The target is a RES domain-containing protein from Bacteroidota.

Target sequence: MIVYRIGRTKYANDLTGEGARLNGGRWNHKLTPCLYTSESRSLAVLEYTVNVNVEDIPRALSMTTLDIPDKHILQLSVSDLPGNWRGAPAPASTKDFGTELLKKSQYSVIRIPSAVIPDEFNYLLNPLHKDSLQFAIINSSDFIYDVRIKTK

Starting nanobody, numbered sequentially along the chain: QWQLVESGGGLVQAGGSLRLSCTASGFPAKFPSMGWYRQTAGNEREWVAFIRRDGKALYADSVKGRFTISRDNAKNTVYLQMNSLKPEDTAVYYCAAERRDPGYLGYQTFYWGQGTPVTVSS

The predicted pose of the binder on its target:
């Protein structure tokens, strides 16, 4: 199945999850690698937008299209998540929850409701799972962030 | 050493068809995932179609329903059948094979062919 990621161009071909390993995210603590992807390009833009300051937007961004396994996906609903899962900044509870799932490594793909649009889904990818060899980058292209989206 | 040889490009009228071929040699024990990409002058390469090792085909929205990717494992060849061609399909078409460096298991690159030009006249 096809999923999308926006990020620094230097990580556009990265399947190790190094960016998330260094910086952490909503669903991982630092030092736990993973890949954050979204079900659509527009959701990927929204997820990027809420997680960066305008002054910190890098000049070299890429939209990456990935193919991932469409079987054996852990499909989470809102009722499976910590009660504060939509908190800003990202709460320790969601980082603990996601890190535990990644370390257990029972699934290579975890479908999680978006904290921005809960009826839409992000896909958290585990690069250390044996099935991560099935992740494939189909395309990567320059992405010009439209400044009308975020002004502050 | 991997080699990709593309063929089947040329000049065709709008509404016409072409079949591109990509013959691969020097591959490892298993036939890799492969794709077709196209490029016009001054633009980035654009993804067209991709075929997994298991034979599942994926298409860009702009070509879905008009183009078909297929593979013949006995001939180490991947095909792109292009039907209902439009002037907008005019490009250099590149075959690509997925490569993962054993020393960089999390980094993916492509091995590229030299390209075959396709011109669709109105």

All structures and outcomes here are computed predictions, and none has been tested by experiment.

## Arg100Phe

The first candidate carries Arg100Phe, which is predicted to diminish binding greatly. In the starting design, the initial baseline, Arg100 sits in the binder's CDR3 loop and hydrogen-bonds to the backbone of target Phe135. A phenylalanine side chain cannot donate a hydrogen bond, which may explain the loss, although the candidate has no reliable binding pose to inspect. Arg100 stays.

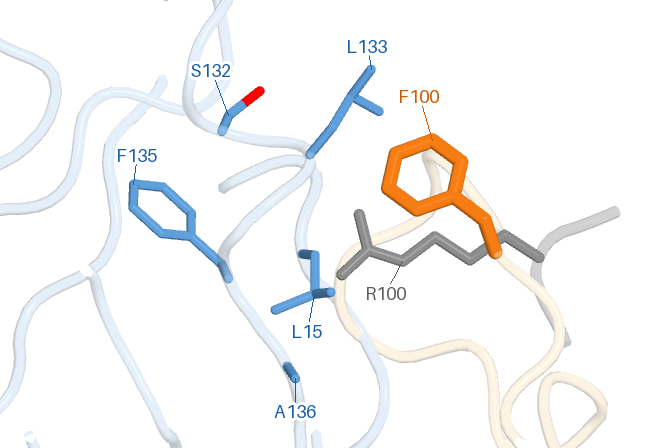
Arg100Phe is overlaid on the baseline pose near target Leu133, Phe135 and Ala136, with the old side chain in gray, the new one in orange and target residues in blue. Each close-up shows one of several predicted models, with close polar atoms joined by dashes; only those that persist from model to model count as bonds in the text.

## Gln108Trp

Gln108Trp is computed to be strongly unfavorable for binding. Gln108, also in CDR3, pairs its backbone with that of target Asn13, while its side chain rests against target Ala136 and Ile137 and hydrogen-bonds to the Ile137 backbone. With tryptophan, the binder can no longer be placed with confidence. The large, rigid ring probably cannot reproduce the fit of a slender amide, and the substitution is dropped.

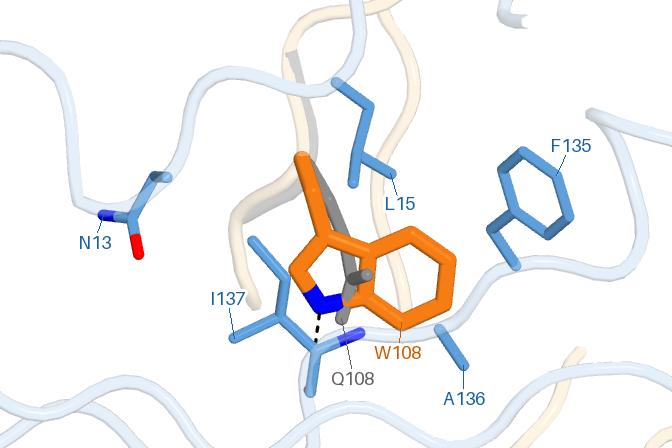
Gln108Trp is shown with target Asn13, Ala136 and Ile137.

## Arg100Met

The model says Arg100Met severely weakens the interface. Methionine is long and flexible like arginine, but it has neither the charge nor a donor for the backbone of target Phe135. Again no dependable pose emerges. This suggests that arginine's polar tip matters more than its greasy stem, and the baseline is unchanged.

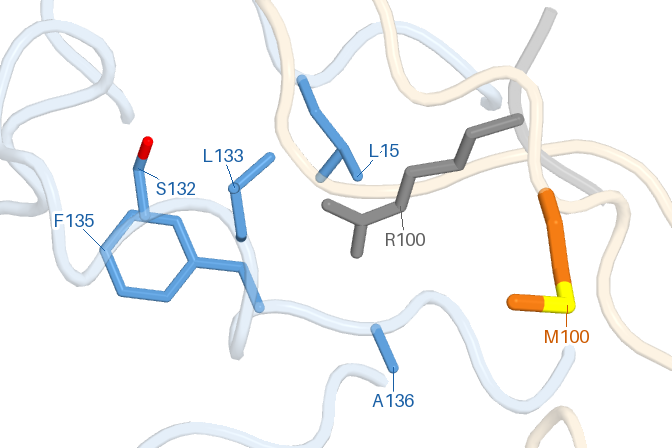
Arg100Met is overlaid on the baseline pose beside target Leu133, Phe135 and Ala136.

## Gln108Thr

Carrying Gln108Thr, the modelled complex appears far less stable than the baseline. Threonine can form hydrogen bonds, but it is short and branched, and may fail to reach the backbone of target Ile137 as glutamine does. The pose is too uncertain to confirm this. Polarity alone seems insufficient here, and Gln108 is kept.

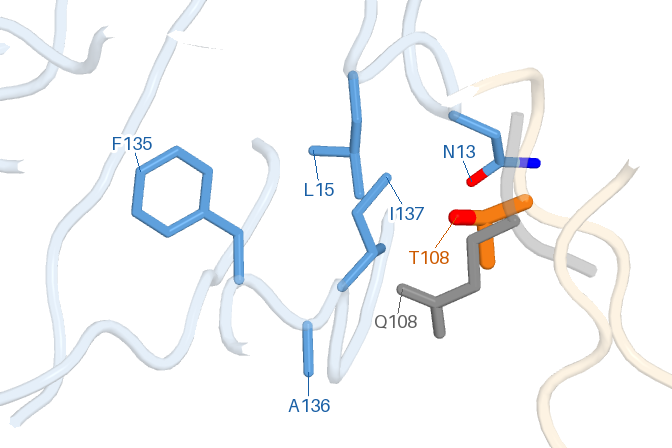
Gln108Thr is shown with target Asn13, Ala136 and Ile137.

## Gly106Leu

Applied to the baseline, Gly106Leu is predicted to favor binding. Gly106 in CDR3 offers only a backbone hydrogen bond to the backbone of target Leu15. Leucine keeps that bond and adds a side chain that nestles among target Leu15, Thr16, Pro127 and Ser132. Next to it, binder Leu105 gains contact with target Leu133.

The likely benefit is that a partly hydrophobic patch becomes covered at no cost to the backbone pairing. This candidate becomes the baseline.

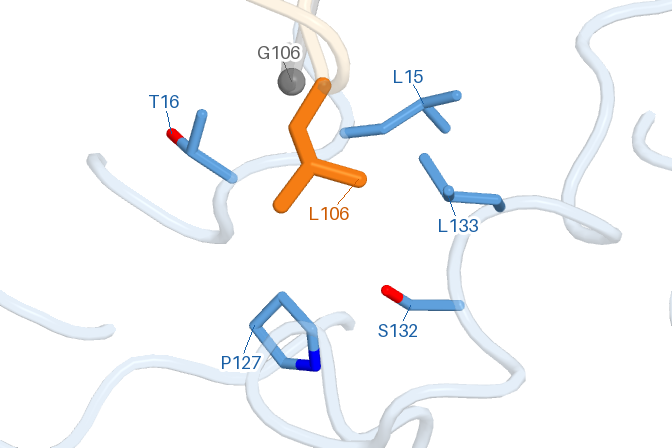
Gly106Leu is shown among target Leu15, Thr16, Pro127, Ser132 and Leu133.

## Ala29Gly

Ala29Gly probably improves binding, according to the prediction. Position 29 lies in the binder's CDR1, and neither alanine nor glycine makes lasting contact with the target, so the contacts do not explain the gain. Glycine permits more backbone conformations and might let the loop settle differently, but that is conjecture. The substitution is carried forward with Gly106Leu.

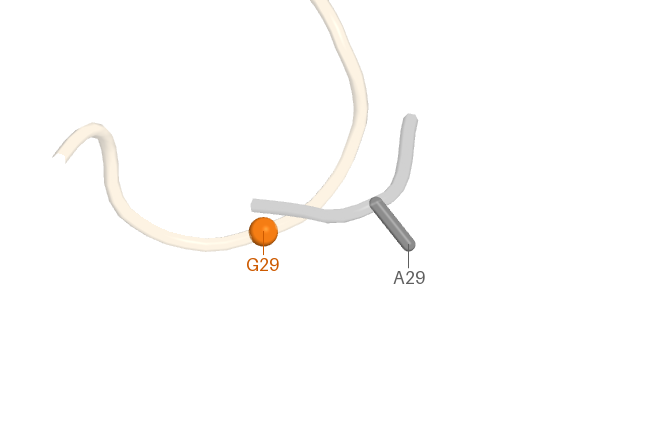
Ala29Gly is shown with the previous binder overlaid on the new pose and no target residue near enough to draw.

## Tyr107Met

Here Tyr107Met is examined, and predicted binding is diminished. The ring of Tyr107 in CDR3 lies against target Asn13 and Asp14, whereas methionine only grazes target Thr16. The backbone hydrogen bond between binder Gln108 and target Asn13 also disappears. The flat ring may therefore both cover this target loop and help position its own neighbor. Tyr107 stays.

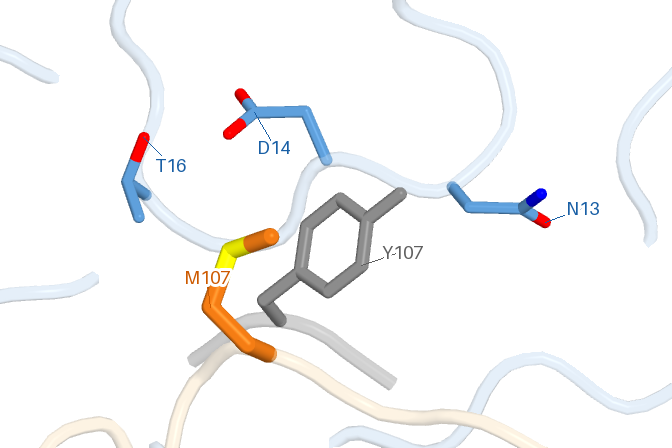
Tyr107Met is shown beside target Asn13, Asp14 and Thr16.

## Lys56Arg

For binding to the target, Lys56Arg is computed to be favorable. Lys56 in CDR2 forms a salt bridge with target Asp70, while arginine pairs with target Asp67 instead. Binder Arg52, itself a partner of Asp67, gains a hydrogen bond to the backbone of target Gln134.

The charge is the same, so the gain plausibly comes from geometry: arginine reaches farther and presents a broad, flat set of donors to a carboxylate. Lys56Arg joins the baseline.

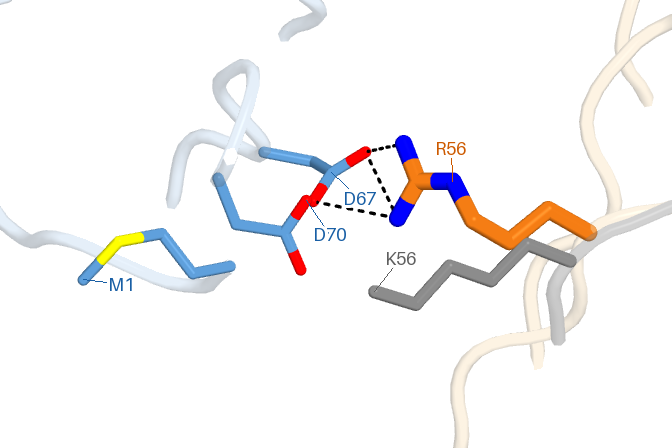
Lys56Arg is shown with target Met1, Asp67 and Asp70.

## Leu106Ile

The model says Leu106Ile greatly weakens the interface. In the current baseline, binder Leu106 touches target Leu15, Thr16, Pro127, Ser132 and Leu133. Isoleucine retains the backbone bond to Leu15 but packs against Thr16 alone. Binder Leu105 also loses target Leu133, and binder Phe110 loses target Ile137.

The two side chains are equal in size, but isoleucine branches closer to the backbone, so shape appears to matter as well as hydrophobicity. Leu106 is kept.

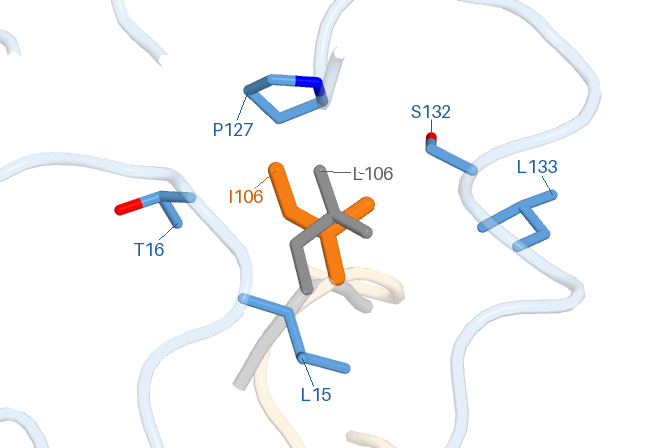
Leu106Ile is shown among target Leu15, Thr16, Pro127, Ser132 and Leu133.

## Phe110Pro

With Phe110Pro, the predicted complex appears much less stable than the baseline. Phe110 in CDR3 covers the hydrophobic strand residues Ile137 and Ile138 of the target, while proline makes no persistent contact. Elsewhere, binder Arg56 switches from target Asp67 to Asp70, and binder Arg52 loses its bond to target Gln134.

A new hydrogen bond from binder Arg100 to the backbone of target Leu133 does not compensate. Both the missing aromatic ring and proline's constrained backbone may contribute, and the candidate is set aside.

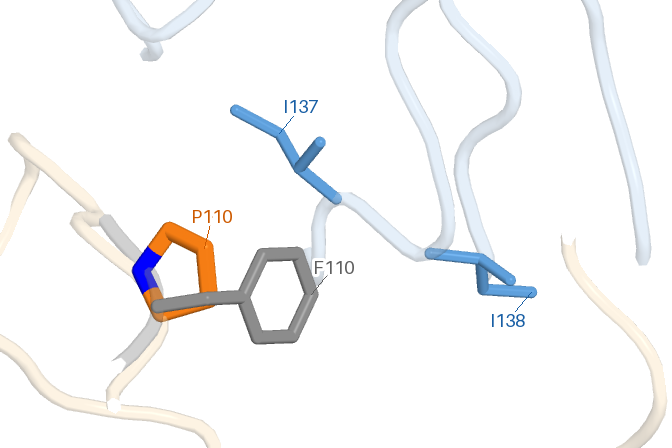
Phe110Pro is shown beside target Ile137 and Ile138.

## Glu98Phe

Applied to the baseline, Glu98Phe is expected to disfavor binding strongly. Glu98 in CDR3 only brushes target Ala136, and phenylalanine makes similarly faint contact with target Ile137 and Ile138.

The larger changes lie elsewhere. Binder Phe50 gains contact with target Asp67 and Ala136, and binder Arg52 trades the backbone of target Gln134 for that of Ile68. The salt bridge from binder Arg56 to target Asp67 is lost, as is the contact of binder Leu105 with target Leu133. The bulky ring seems to rearrange the surrounding interface, and Glu98 stays.

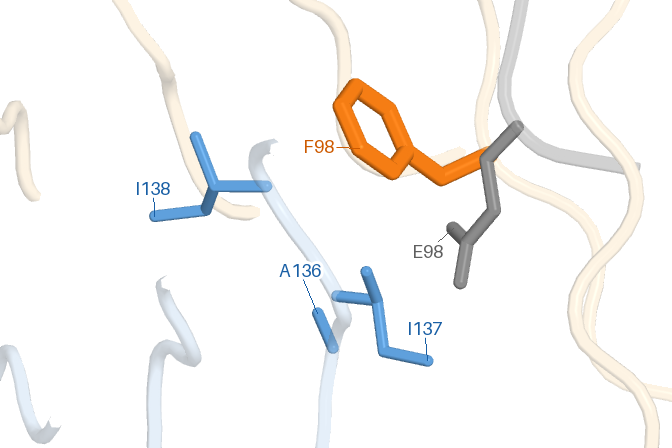
Glu98Phe is shown with target Ala136, Ile137 and Ile138.

## Tyr104Asn

Tyr104Asn probably makes little difference to predicted binding. Tyr104 in CDR3 skims target Asp14 and Thr16, and asparagine keeps just a light touch on Thr16. The ring apparently contributes little, in contrast to that of binder Tyr107. With no clear gain, the baseline keeps its tyrosine.

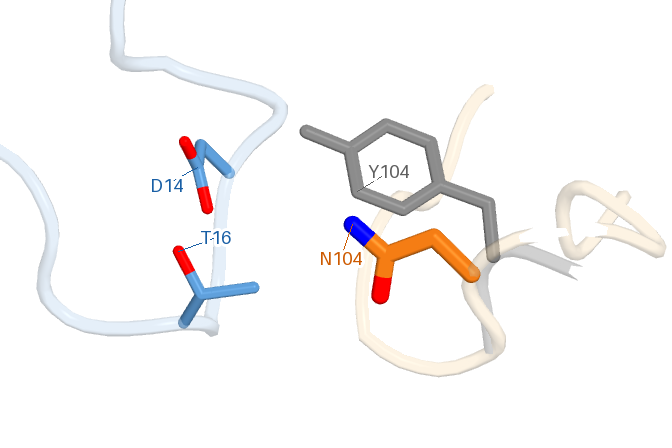
Tyr104Asn is shown near target Asp14 and Thr16.

## Leu106Gly

Here the reversion Leu106Gly is examined, and modelled binding is diminished. Glycine's backbone hydrogen-bonds to those of both target Leu15 and Thr16, but all of leucine's side-chain packing is gone, and binder Phe110 loses contact with target Ile137. The added hydrogen bond seems to be worth less than covering the patch. Leucine remains.

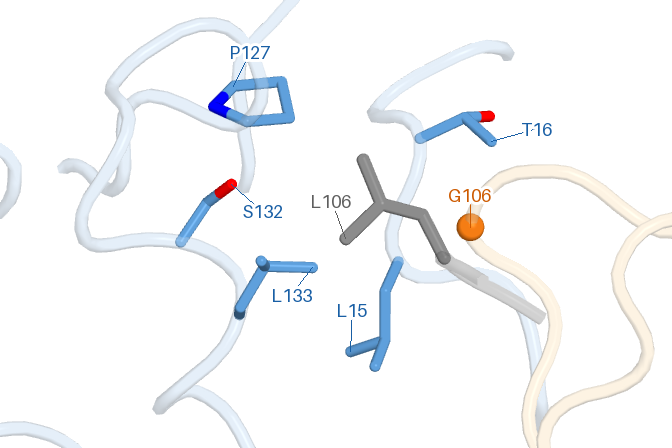
Leu106Gly is shown among target Leu15, Thr16, Pro127, Ser132 and Leu133.

## Pro32Tyr

The prediction for Pro32Tyr is highly unfavorable. Pro32 in CDR1 has no consistent contact with the target, and the tyrosine candidate yields no trustworthy pose, so contacts offer no explanation. Proline may hold the loop in shape, or tyrosine may be too large for the available space. Pro32 is retained.

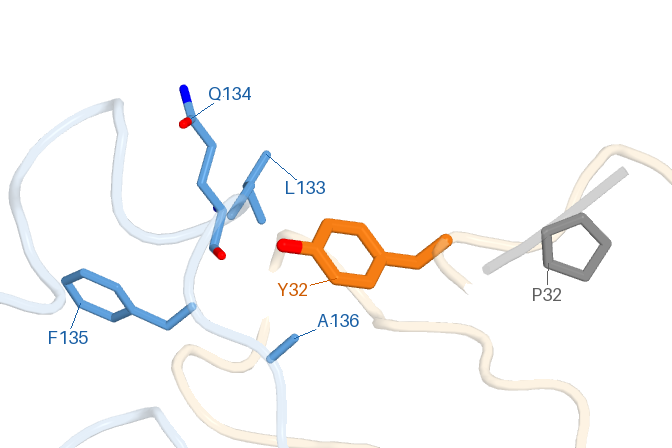
Pro32Tyr is overlaid on the baseline pose near target Leu133, Gln134, Phe135 and Ala136.

## Leu106Asp

According to the model, Leu106Asp sharply weakens the interface. Of leucine's target partners, aspartate keeps only Thr16, and even the backbone bond to Leu15 is lost. Binder Leu105 and Phe110 lose target Leu133 and Ile137, respectively, although binder Arg100 gains a bond to the Leu133 backbone. A carboxylate is costly to remove from water and probably suits this partly hydrophobic patch poorly. The baseline stands.

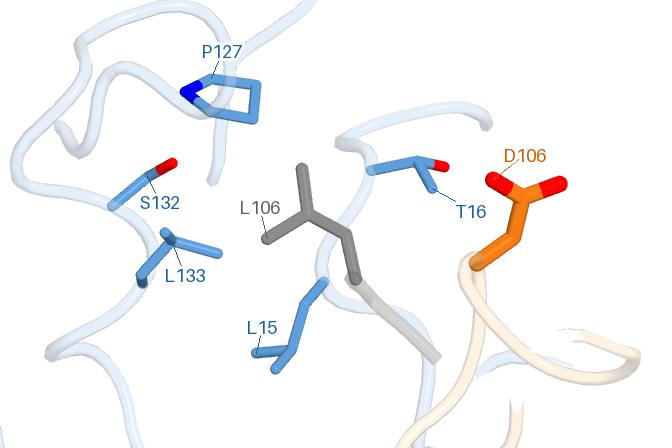
Leu106Asp is shown among target Leu15, Thr16, Pro127, Ser132 and Leu133.

## Arg100His

Carrying Arg100His, the computed complex appears far less stable than the baseline. Histidine loses arginine's hydrogen bond to the backbone of target Phe135 and finds no stable replacement. Binder Phe110 also loses target Ile137, while binder Tyr107 picks up target Asp14. Histidine can donate a hydrogen bond but is shorter and mostly neutral. Together with phenylalanine and methionine, it suggests that this position needs both reach and a polar, perhaps charged, tip. Arg100 stays.

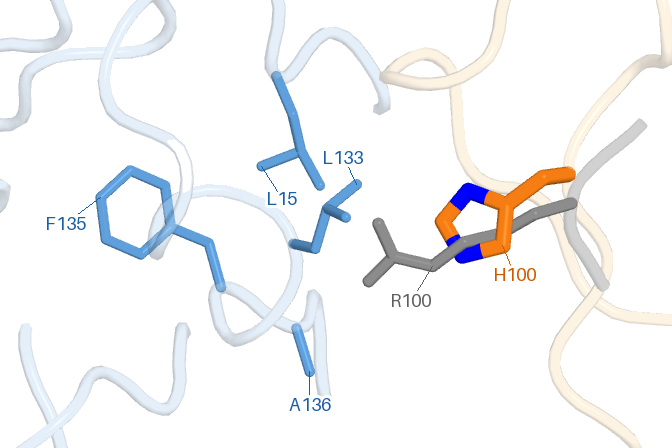
Arg100His is shown with target Leu15, Leu133, Phe135 and Ala136.

## The resulting design

The best design is Ala29Gly/Lys56Arg/Gly106Leu. It is predicted to bind far better than the starting nanobody, and its interface is modelled with confidence.

Final sequence: QWQLVESGGGLVQAGGSLRLSCTASGFPGKFPSMGWYRQTAGNEREWVAFIRRDGRALYADSVKGRFTISRDNAKNTVYLQMNSLKPEDTAVYYCAAERRDPGYLLYQTFYWGQGTPVTVSS

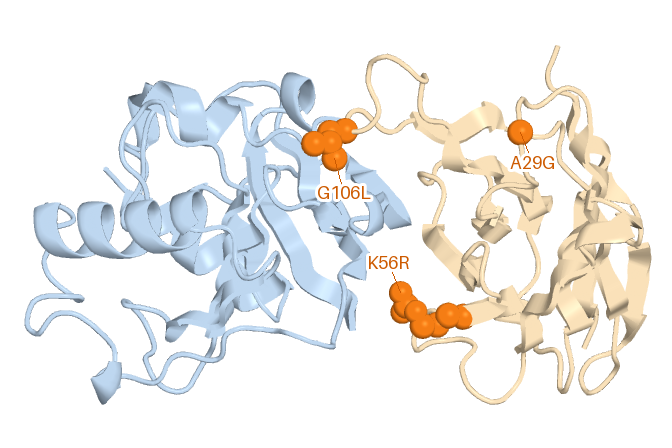
The whole final complex is shown with the target in pale blue, the binder in pale orange and the side chains that differ from the start as orange spheres.

## What this target wants from a binder

The predictions favor a CDR3 that pairs its backbone with target Asn13 and Leu15 and reaches the backbone of target Phe135 and Ile137 with long polar side chains, Arg100 and Gln108. Around these bonds they favor well-fitted packing: binder Leu106 among target Leu15, Pro127 and Leu133, binder Tyr107 against target Asn13, and binder Phe110 over target Ile137 and Ile138.

In CDR2, the favored design directs Arg52 and Arg56 at target Asp67. Binder Tyr37, Trp47 and Phe50 engage target Ile138 in both the starting and final models, though no candidate tests them. In CDR1, glycine is favored over alanine at position 29, for reasons that remain unclear.

The predictions argue against glycine, early branching or negative charge at binder position 106, against changing the reach or polar tips of Arg100 and Gln108, and against giving up the rings at 107 and 110. They also disfavor bulky aromatics in place of Pro32 or Glu98, even though those residues make little or no contact with the target.